The surface that the binder covered on this blue (type 1) copper domain-containing protein, from unclassified Gemmatimonadota, ran from a short helical stretch across the neighbouring strands. It had a hydrophobic patch between the two, with charged and amide side chains around the rim. The binder was an antibody Fv. All structures and binding effects described here were predicted by computation, and none was measured in a laboratory.

Target sequence: MRTNQPLVNLAATAEVVIEGIRFWTDTVTISAGQAVKWVNRDNLEHTVTFDARNAARLSGSLPPKGELAIQFDQPGTYAYHCTPHPTMKGVVVVK

Starting design: VH: EVQLVQSGAELKKPGESLKISCKASGYSFTNYLIVWVRQMPGEGLEWMGSINTGNSDTRYSLSFEGRVTFSVDKSTTTAYLQWSSLKVSDSAIYYCARDFLRPNPDDDEVPWGQGTLVTVSS VL: DIVMTQSPSSLSASVGDRVTITCRASQSIYYRLNWYQQKPGKAPKVLIYAASYLDSGIPSRFSGSGSGSHFTLTISSLQPEDFATYYCQELSQPGIWTFGQGTKVEIK

Structure prediction before any mutation:
Amino acid sequence: MRTNQPLVNLAATAEVVIEGIRFWTDTVTISAGQAVKWVNRDNLEHTVTFDARNAARLSGSLPPKGELAIQFDQPGTYAYHCTPHPTMKGVVVVK
Amino acid sequence: EVQLVQSGAELKKPGESLKISCKASGYSFTNYLIVWVRQMPGEGLEWMGSINTGNSDTRYSLSFEGRVTFSVDKSTTTAYLQWSSLKVSDSAIYYCARDFLRPNPDDDEVPWGQGTLVTVSS
Amino acid sequence: DIVMTQSPSSLSASVGDRVTITCRASQSIYYRLNWYQQKPGKAPKVLIYAASYLDSGIPSRFSGSGSGSHFTLTISSLQPEDFATYYCQELSQPGIWTFGQGTKVEIK
């Protein structure tokens, strides 16, 4: 009998703080296979919403004081924003 | 171009085994999931489960756990769905599809295979 | 487990009508929802992903809206090629999918 197993296993390598309706820093650079952790210091809900269409569903929501980690396996530039705050923008650069 | 091409229609008898295939091309096979979906005649879409093609980790829906096996062959970029003993109630169209495991900035496609009709009758 | 409740299960409409189909999730899935169109004998075709993004080549008469647990697919002016069955699909976790039961759109 097979059991349910997690399909995703993350170990965060870099951190982006969300505070004052901003991503700090707004650009973070990692190597392929590494992860970014977002830490929401605001008392507001925020999101990490990827601008690319297929990646948008892999986006995450962060409740007040919440955290989110996402692994990036492929080199590239991953632009994102906060959905309720569209001028709140960030980029993950994967080398 | 991203494609999933499934093996042809099958006519089987109850109790027989079966292995159907889903050949992937046009992308890095091991960076995604393959999902299997059943559609019984005149009915809706039913998630069967998924396989991580890079490490073969699987997830089965409760309805299919113990009833089917998913597998992959990385060298041929092919996913497989198999039964050890078919029942008449296994008669359906079976689809494979690709799901994202992690974000990919360059890939907008949501590919499905064309479906494999499996008919199980005495 | 997430339950998707799609309504209506069928509808009859005329060319030019505005058609609205809804899906409700049993818990918040944020915007992790796709809409599909399926014609007889064909694989499902994605129309909309992430609740509101049109897939490439999909006519602008299709639109999606909603977030959280309530979602809508709208066809602003129904065309003859739009008579089909439509499915919503939640995909809040990679590789774990739940479909709505489908909405068959038929010619009146």
């Amino acid at each position: 009998m097979r059991t349910n197993q997690p399909l995703v296993n993350l170990a965060a390598t870099a951190e982006v703080v969300i505070e004052g309706i901003r991503f700090w820093t707004d650009t973070v650079t990692i190597s392929a296979g590494q992860a970014v952790k977002w830490v929401n210091r605001d008392n507001l809900e925020h999101t990490v919403t990827f601008d690319a269409r297929n990646a948008a569903r892999l986006s995450g929501s962060l409740p007040p004081k919440g955290e989110l980690a996402i692994q990036f396996d492929q080199p590239g530039t991953y632009a994102y924003h906060c959905t309720p705050h569209p001028t709140m923008k960030g980029v993950v650069v994967v080398k | 171009e991203v494609q999933l091409v499934q093996s042809g229609a099958e006519l089987k008898k109850p109790g027989e085994s079966l292995k159907i295939s889903c050949k992937a091309s046009g992308y890095s096979f091991t960076n995604y999931l393959i999902v299997w979906v059943r559609q019984m005649p005149g009915e809706g879409l039913e998630w069967m489960g998924s396989i991580n093609t890079g490490n073969s980790d699987t997830r089965y829906s409760l309805s299919f756990e113990g009833r089917v096996t998913f597998s992959v062959d990385k060298s041929t970029t092919t996913a497989y769905l198999q039964w050890s003993s078919l029942k008449v109630s296994d008669s359906a169209i079976y689809y494979c599809a690709r799901d994202f495991l992690r974000p990919n900035p360059d890939d907008d496609e949501v590919p499905w295979g064309q479906g494999t009709l499996v008919t199980v009758s005495s | 487990d997430i339950v998707m409740t799609q309504s209506p299960s069928s509808l009859s409409a005329s060319v030019g009508d505005r058609v609205t189909i809804t899906c409700r999730a049993s818990q918040s899935i944020y915007y992790r929802l796709n809409w599909y169109q399926q014609k007889p004998g064909k694989a499902p075709k994605v129309l909309i992903y992430a609740a509101s993004y049109l897939d490439s080549g999909i006519p602008s008469r299709f639109s999606g809206s909603g977030s959280g647990s309530h979602f809508t697919l709208t066809i602003s002016s129904l065309q003859p090629e739009d008579f089909a069955t439509y499915y919503c699909q939640e995909l809040s976790q990679p590789g774990i999918w739940t479909f709505g039961q489908g909405t068959k759109v038929e010619i009146k």

Numbering is sequential along each chain. Binder residues are marked VH or VL, and unmarked residues belong to the target. At the start, CDR-H3 set VH P103 into the hydrophobic patch, while VH D99 and VH R102 formed salt bridges with the target's R57 and D73, respectively. Each step was made from, and compared with, the best design up to then, called the parent.

Step 1 was VH N31Y + VH D57W + VH L101M + VL R32Y. VL R32 had lain against R57 and hydrogen-bonded to the backbone of R57 and S59. VH N31 had grazed Q74, VH L101 had grazed L58, and VH D57 had no lasting contact. Compared with the parent, this binder showed a predicted loss of affinity. It could not be placed reliably on the target. Losing the arginine's hydrogen bonds may have contributed, though no substitution was tested alone.

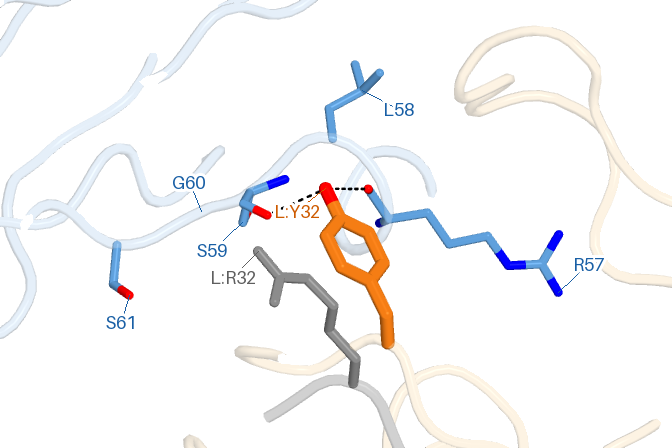
VL R32Y is shown with the old side chain in gray, the new one in orange, and target residues R57 to S61 in blue. Here and below, any dashes link polar atoms that lie close in one sampled model; the text follows the consensus of the predictions, so the two can differ.

Step 2 was VH S50H + VH D99F + VH D107W + VL Y53S. VH D99 had paired with R57, VH D107 had made a backbone hydrogen bond to N54, VL Y53 had brushed R53, and VH S50 had no steady partner. What these substitutions did to predicted binding was weaken it. No dependable pose emerged. Phenylalanine offers R57 neither a charge nor a hydrogen-bonding group, which was one possible cost.

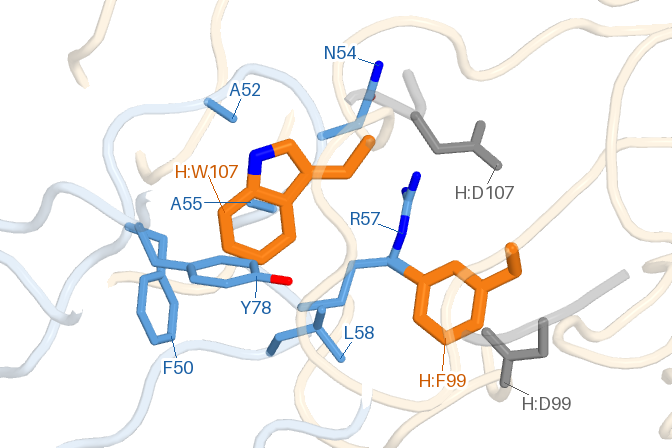
VH D107W and VH D99F are shown with target residues N54, R57 and L58.

Step 3 was VH Y32W + VH S50H + VH D99S + VH D107T. VH Y32 had lightly touched Q74, VH S50 had made no steady contact, and the aspartates had held R57 and N54. Incorporating the set reduced computed affinity. The binding geometry was uncertain, but serine was plausibly too short to stand in for VH D99 beside R57.

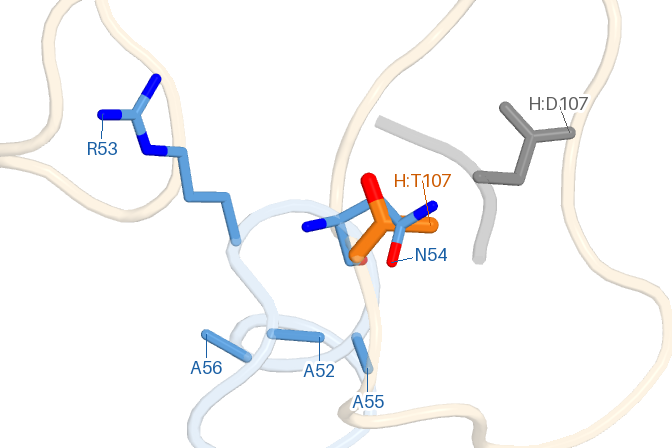
VH D107T is laid onto the parent's pose, near target residues A52 to A56.

Step 4 was VH F100M + VL R32K + VL Y53V + VL L91K. VH F100 had rested on N54, VL R32 and VL L91 had both leaned on R57, and VL Y53 had skimmed R53. Once these were in the sequence, expected affinity was lower. The new contacts could not be established. A lysine at VL 91 may have put positive charge too close to R57.

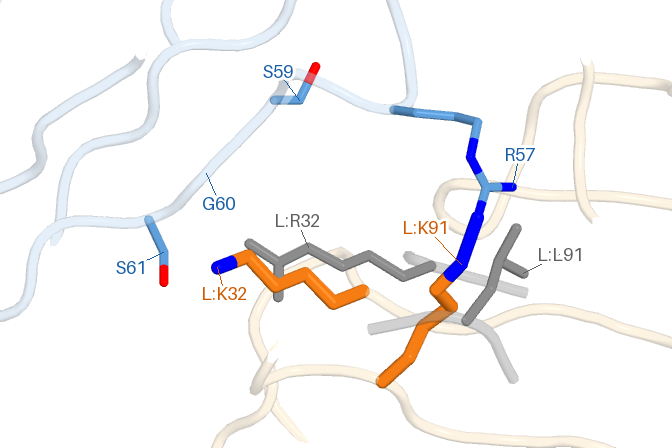
VL R32K and VL L91K are shown with target residues R57, S59, G60 and S61.

Step 5 was VH D57S + VH F100P + VH R102K + VH D107V. VH F100 and VH D107 had contacted N54, VH R102 had bonded to Q71 and D73, and VH D57 had no regular partner. The resulting interface was predicted to be worse than the parent's. No pose was trustworthy. Lysine keeps arginine's charge but lacks its flat guanidinium group, so it may not have served Q71 and D73 together.

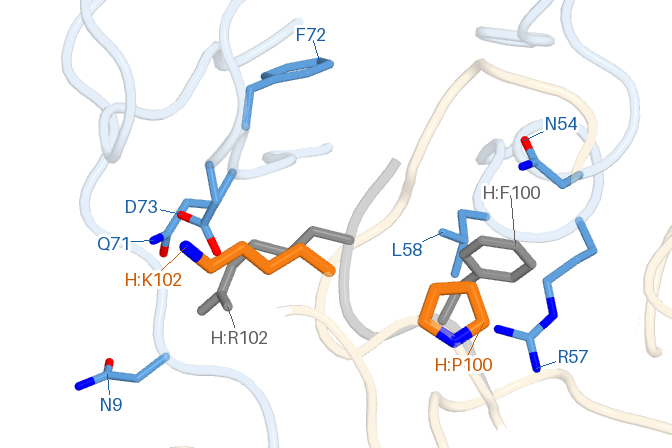
VH R102K and VH F100P are laid onto the parent's pose, with target residues N54, R57, Q71 and D73.

Step 6 was VH S50R + VH L101V + VL Y30W + VL S56N. VL Y30 had sat against S61 and VH L101 had just reached L58, while neither serine had a steady contact. In the prediction, this sequence bound the target more loosely. Its placement was unresolved, and the modest contacts at stake did not explain the loss.

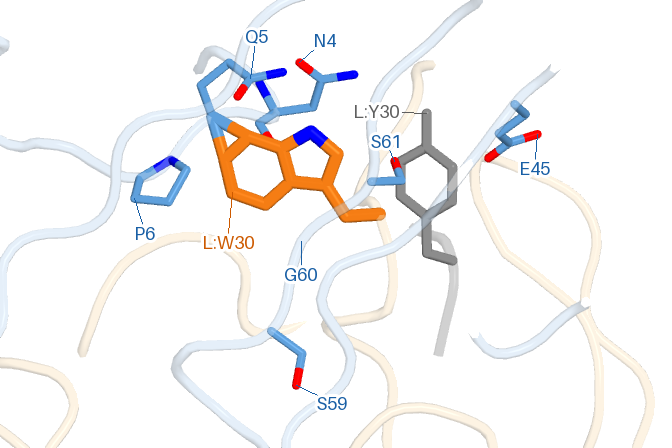
VL Y30W is shown with target residues P6, E45 and S61.

Step 7 was VH L101T + VH P105S. The leucine had grazed L58, and the proline had lain against G76 and Y78. Relative to the parent, the variant lost predicted affinity. It had no reliable pose. Two polar replacements may have cost CDR-H3 some nonpolar contact or stiffness.

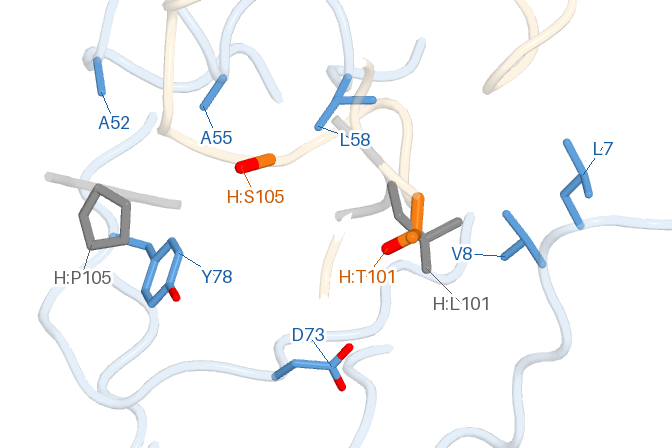
VH P105S and VH L101T are laid onto the parent's pose, with target residues L58, D73 and Y78.

Step 8 was VH P103S + VL R32K. The proline had nestled among F50, L58, I70, F72 and Y78, and the arginine had bonded to the backbone of R57 and S59. The pair's effect on modelled binding was to weaken it. New contacts were uncertain, but a small polar serine seemed a poor match for so hydrophobic a pocket.

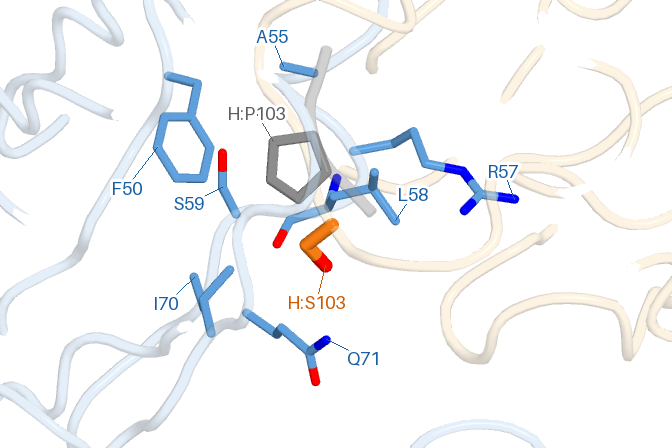
VH P103S is laid onto the parent's pose, among target residues F50, L58 and I70.

Step 9 was VH N104G + VL L91Y. VH N104 had made only glancing contact with N54, A55, Q74 and Y78, and VL L91 had pressed on R57. Introducing both reduced predicted affinity, so the starting design remained the parent. No clear pose formed. Glycine may have loosened the loop, or tyrosine may have crowded R57.

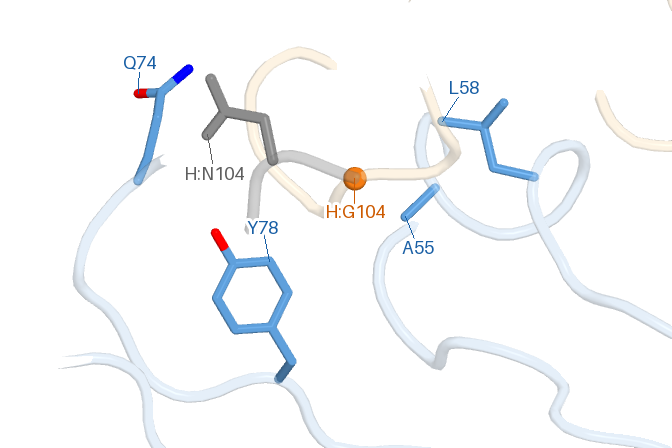
VH N104G is laid onto the parent's pose, with target residues A55, L58, Q74 and Y78.

Step 10 was VH F100P + VL R32D. The phenylalanine had rested on N54, and the arginine had lain along R57 while bonding to the backbone there and at S59. With both in place, predicted affinity was higher, and this design became the parent. The binder shifted on the target. VH P100 settled against R57 and L58, while VL D32 only brushed S59. Elsewhere, VL Y31 met T83 and VL Y53 gained a hydrogen bond to H81.

Removing a positive charge beside R57 may have helped, and proline may have shaped the loop to fit the helical stretch. Neither could take sole credit, and VH F100P had also been in the losing set of step 5. The hydrogen bonds of VL R32 were evidently dispensable in this combination.

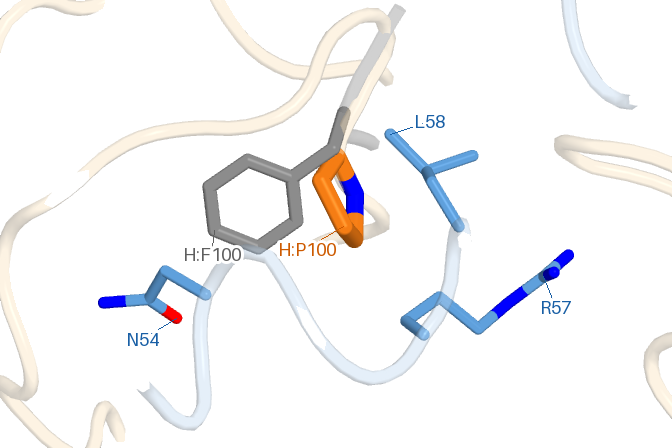
VH F100P is shown with target residues N54, R57 and L58.

Step 11 was VH P105Q + VH D106G. In the new parent, VH P105 had covered G76 and Y78, and VH D106 had held N54 through both backbone and side chain. The interface was predicted to be far worse than the parent's. The variant could not be positioned with confidence. Glycine removed a hydrogen-bonding side chain just as the neighbouring proline was lost, which may have left the loop too mobile.

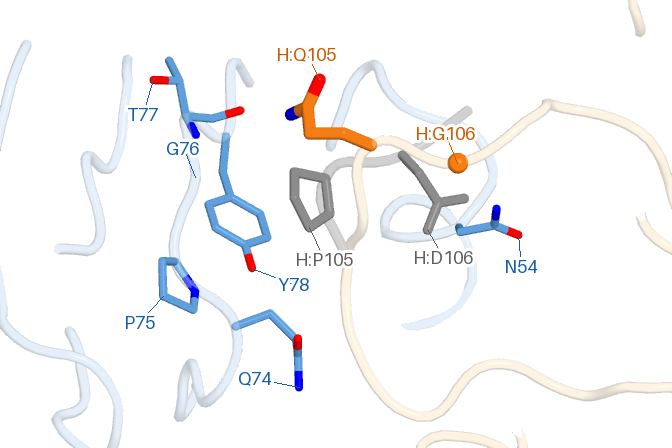
VH P105Q and VH D106G are laid onto the parent's pose, with target residues N54, G76 and Y78.

Step 12 was VH R102P + VL P94N. VH R102 had lain across Q71 and formed a salt bridge with D73, while VL P94 had skimmed N4, R57 and L58. This sequence was computed to bind much more loosely. No dependable pose was found. Proline cannot pair with D73 and would restrict the backbone just before VH P103, and either effect could have contributed.

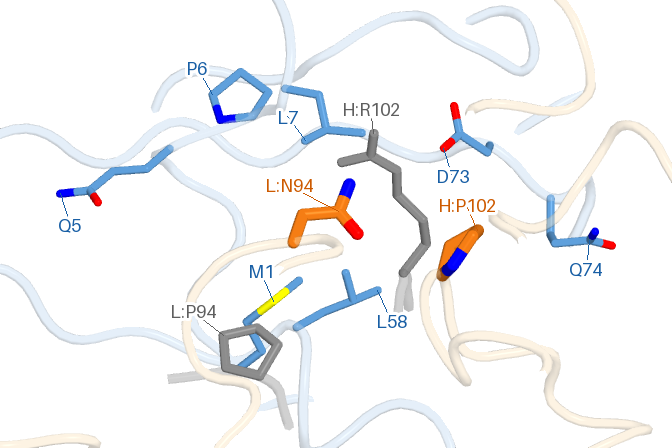
VH R102P and VL P94N are shown with target residues Q5, P6, L58 and D73.

Step 13 was VH P103S + VH N104D + VL Q93P + VL P94N. VH P103 had filled the hydrophobic pocket, VH N104 and VL Q93 had made backbone hydrogen bonds to N54 and R57, respectively, and VL P94 had touched only lightly. Against the parent, this binder showed a large predicted loss of affinity. Its contacts were unresolved. The result fitted a need for nonpolar packing at VH 103, although serine was never tried there alone.

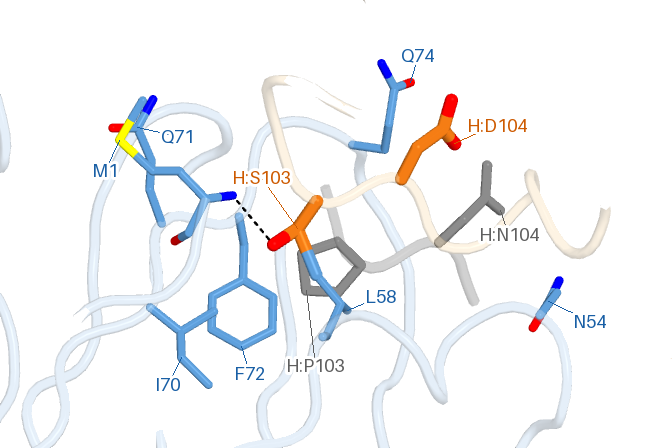
VH P103S and VH N104D are shown with target residues N54, L58, I70 and F72.

Step 14 was VH P105S + VH D107E + VL D55N + VL G95S. VH P105 had rested on G76 and Y78, and VL G95 had grazed R57. VH D107 had hydrogen-bonded to R53, with which VL D55 had formed a salt bridge. What the set did to predicted binding was weaken it sharply. The pose was uncertain. Neutralizing one partner of R53 and lengthening the other may have released that edge of the site.

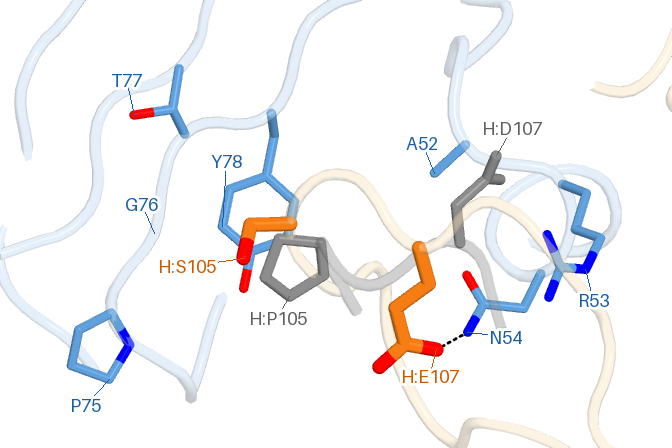
VH P105S and VH D107E are shown with target residues R53, N54, G76 and Y78.

Step 15 was VH L33W + VH P105Q. VH L33 had no lasting contact, and VH P105 had lain against G76 and Y78. Incorporating the pair greatly reduced expected affinity, and the step 10 design stayed the parent. No reliable placement emerged. In this background, the bulky tryptophan or the missing proline may have disturbed CDR-H3.

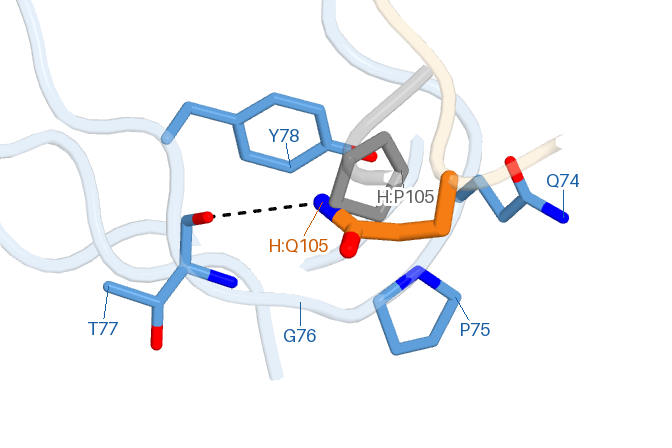
VH P105Q is shown with target residues Q74 to Y78.

Step 16 was VH L33W + VH D99Y + VH P105Q + VL Y53S. VH D99 had formed the salt bridge with R57, and VL Y53 had hydrogen-bonded to H81. VH P105 had covered G76 and Y78, while VH L33 had no steady partner. Once all four were in the sequence, predicted affinity was far higher, and this design became the parent.

VH Y99 lay against R57 and hydrogen-bonded to its backbone, and VH W33 rested on P6. VH Q105 kept contact with Y78 and made a backbone hydrogen bond to Q74, while VL S53 had no regular contact. Elsewhere, VH Y32 bonded to N54, the VH L101 backbone bonded to Q5, and VH V110 met R57. VH N31 lost its packing with Q74, as did VL L91 with R57.

Only VH D99Y + VL Y53S separated this design from that of step 15, so that pair turned a large predicted loss into a large gain. The contacts pointed to the tyrosine, whose ring can lie along an arginine while its hydroxyl reaches the backbone. Neither phenylalanine nor serine, tried there earlier in other combinations, offered both features.

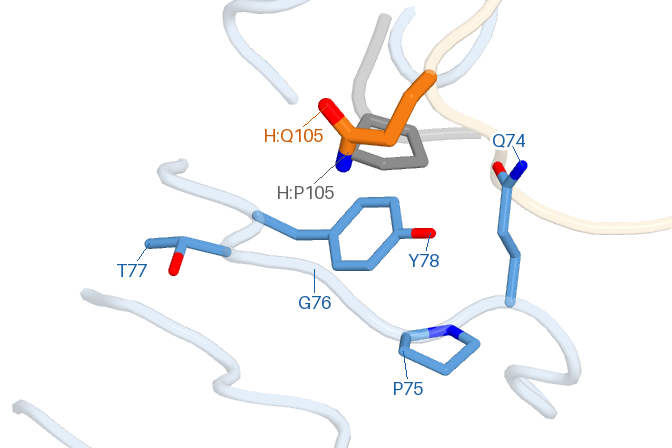
VH P105Q is shown beside target residues Q74, G76 and Y78.

Step 17 was VH Y99D + VH P100D + VH N104S + VH Q105P. VH Y99 had held R57, VH P100 had pressed on R57 and L58, VH Q105 had engaged Q74 and Y78, and VH N104 had made only faint contacts. The modelled interface was much worse than the parent's. VH D99 now paired with R2, and VH D100 paired with R57 while touching L58. VH P105 lay on Q74 and Y78, and VH S104 remained marginal. VL Y49 and VL D55 gained contacts with D51 and R53, but VH Y32, VH W33 and VH L101 lost theirs with N54, P6 and Q5. The new salt bridges apparently did not repay the lost packing and hydrogen bonds, perhaps because a charge beside L58 is costly to strip of water.

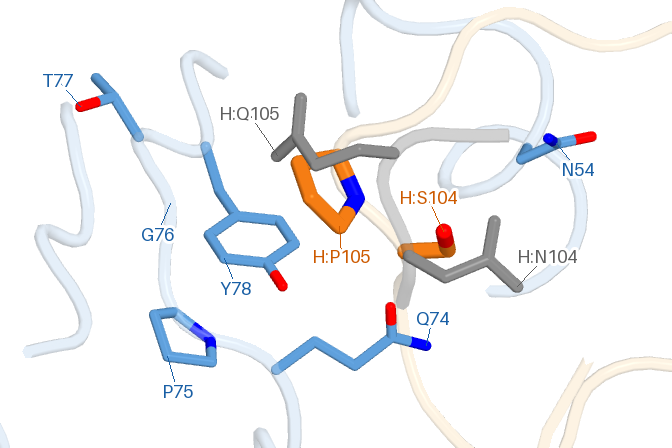
VH Q105P and VH N104S are shown with target residues N54, Q74 and Y78.

Step 18 was VH N52I + VL Y30R. VH N52 had brushed P6, and VL Y30 had spread across R2, E45, S61 and P63. This sequence was predicted to bind far more loosely, and the parent was kept. The binder shifted, leaving VL R30 against only E45 and S61, and VH I52 without a steady contact. VH Q105 gained packing with G76 and VL Y49 with R57, but VH Y32, VH W33 and VH P100 lost contacts with N54, P6 and R57. VH R59 also came close to the like-charged R2. Lost aromatic packing and repulsion near R2 were plausible causes.

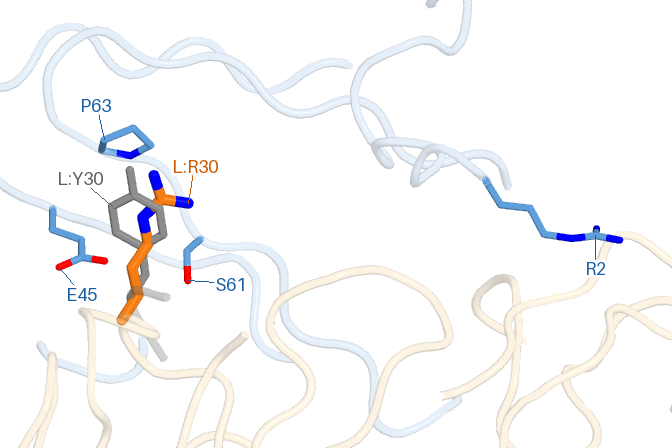
VL Y30R is shown with target residues R2, E45, S61 and P63.

The best design overall was that of step 16, carrying VH L33W + VH D99Y + VH F100P + VH P105Q + VL R32D + VL Y53S. It was predicted to bind far better than the start, and its interface was modelled with confidence.

Final design: VH: EVQLVQSGAELKKPGESLKISCKASGYSFTNYWIVWVRQMPGEGLEWMGSINTGNSDTRYSLSFEGRVTFSVDKSTTTAYLQWSSLKVSDSAIYYCARYPLRPNQDDDEVPWGQGTLVTVSS VL: DIVMTQSPSSLSASVGDRVTITCRASQSIYYDLNWYQQKPGKAPKVLIYAASSLDSGIPSRFSGSGSGSHFTLTISSLQPEDFATYYCQELSQPGIWTFGQGTKVEIK

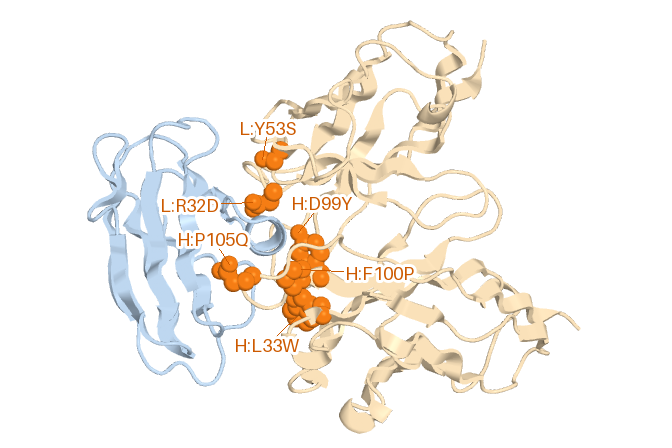
The whole final complex is shown with the target in pale blue, the binder in pale orange, and the side chains that differ from the start as orange spheres.

The predictions favored a binder centred on CDR-H3. It had a compact nonpolar proline at VH 103 in the pocket of F50, A55, L58, I70, F72 and Y78, and an arginine at VH 102 for Q71 and D73. R57 was best served by packing from VH Y99, VH P100 and VH V110, together with the tyrosine's hydrogen bond. Acidic side chains suited the rim, where VL D55 paired with R53 and R57, VL D32 paired with R2, and VH D106 and VH D108 met N54. Aromatic residues widened the footprint, with VH W33 on P6, VL Y30 around S61 and P63, and VL Y31 on T47 and P84.

The predictions disfavored combinations that put serine at VH 103, replaced VH R102, stripped the acids at VH 106 or VL 55, or added positive charge near R2 or R57. Trading the packing at VH 99 and VH 100 for salt bridges also fared poorly. These preferences all came from grouped substitutions, and context mattered: VH W33 and VH Q105 were favored only alongside VH Y99 and VL S53.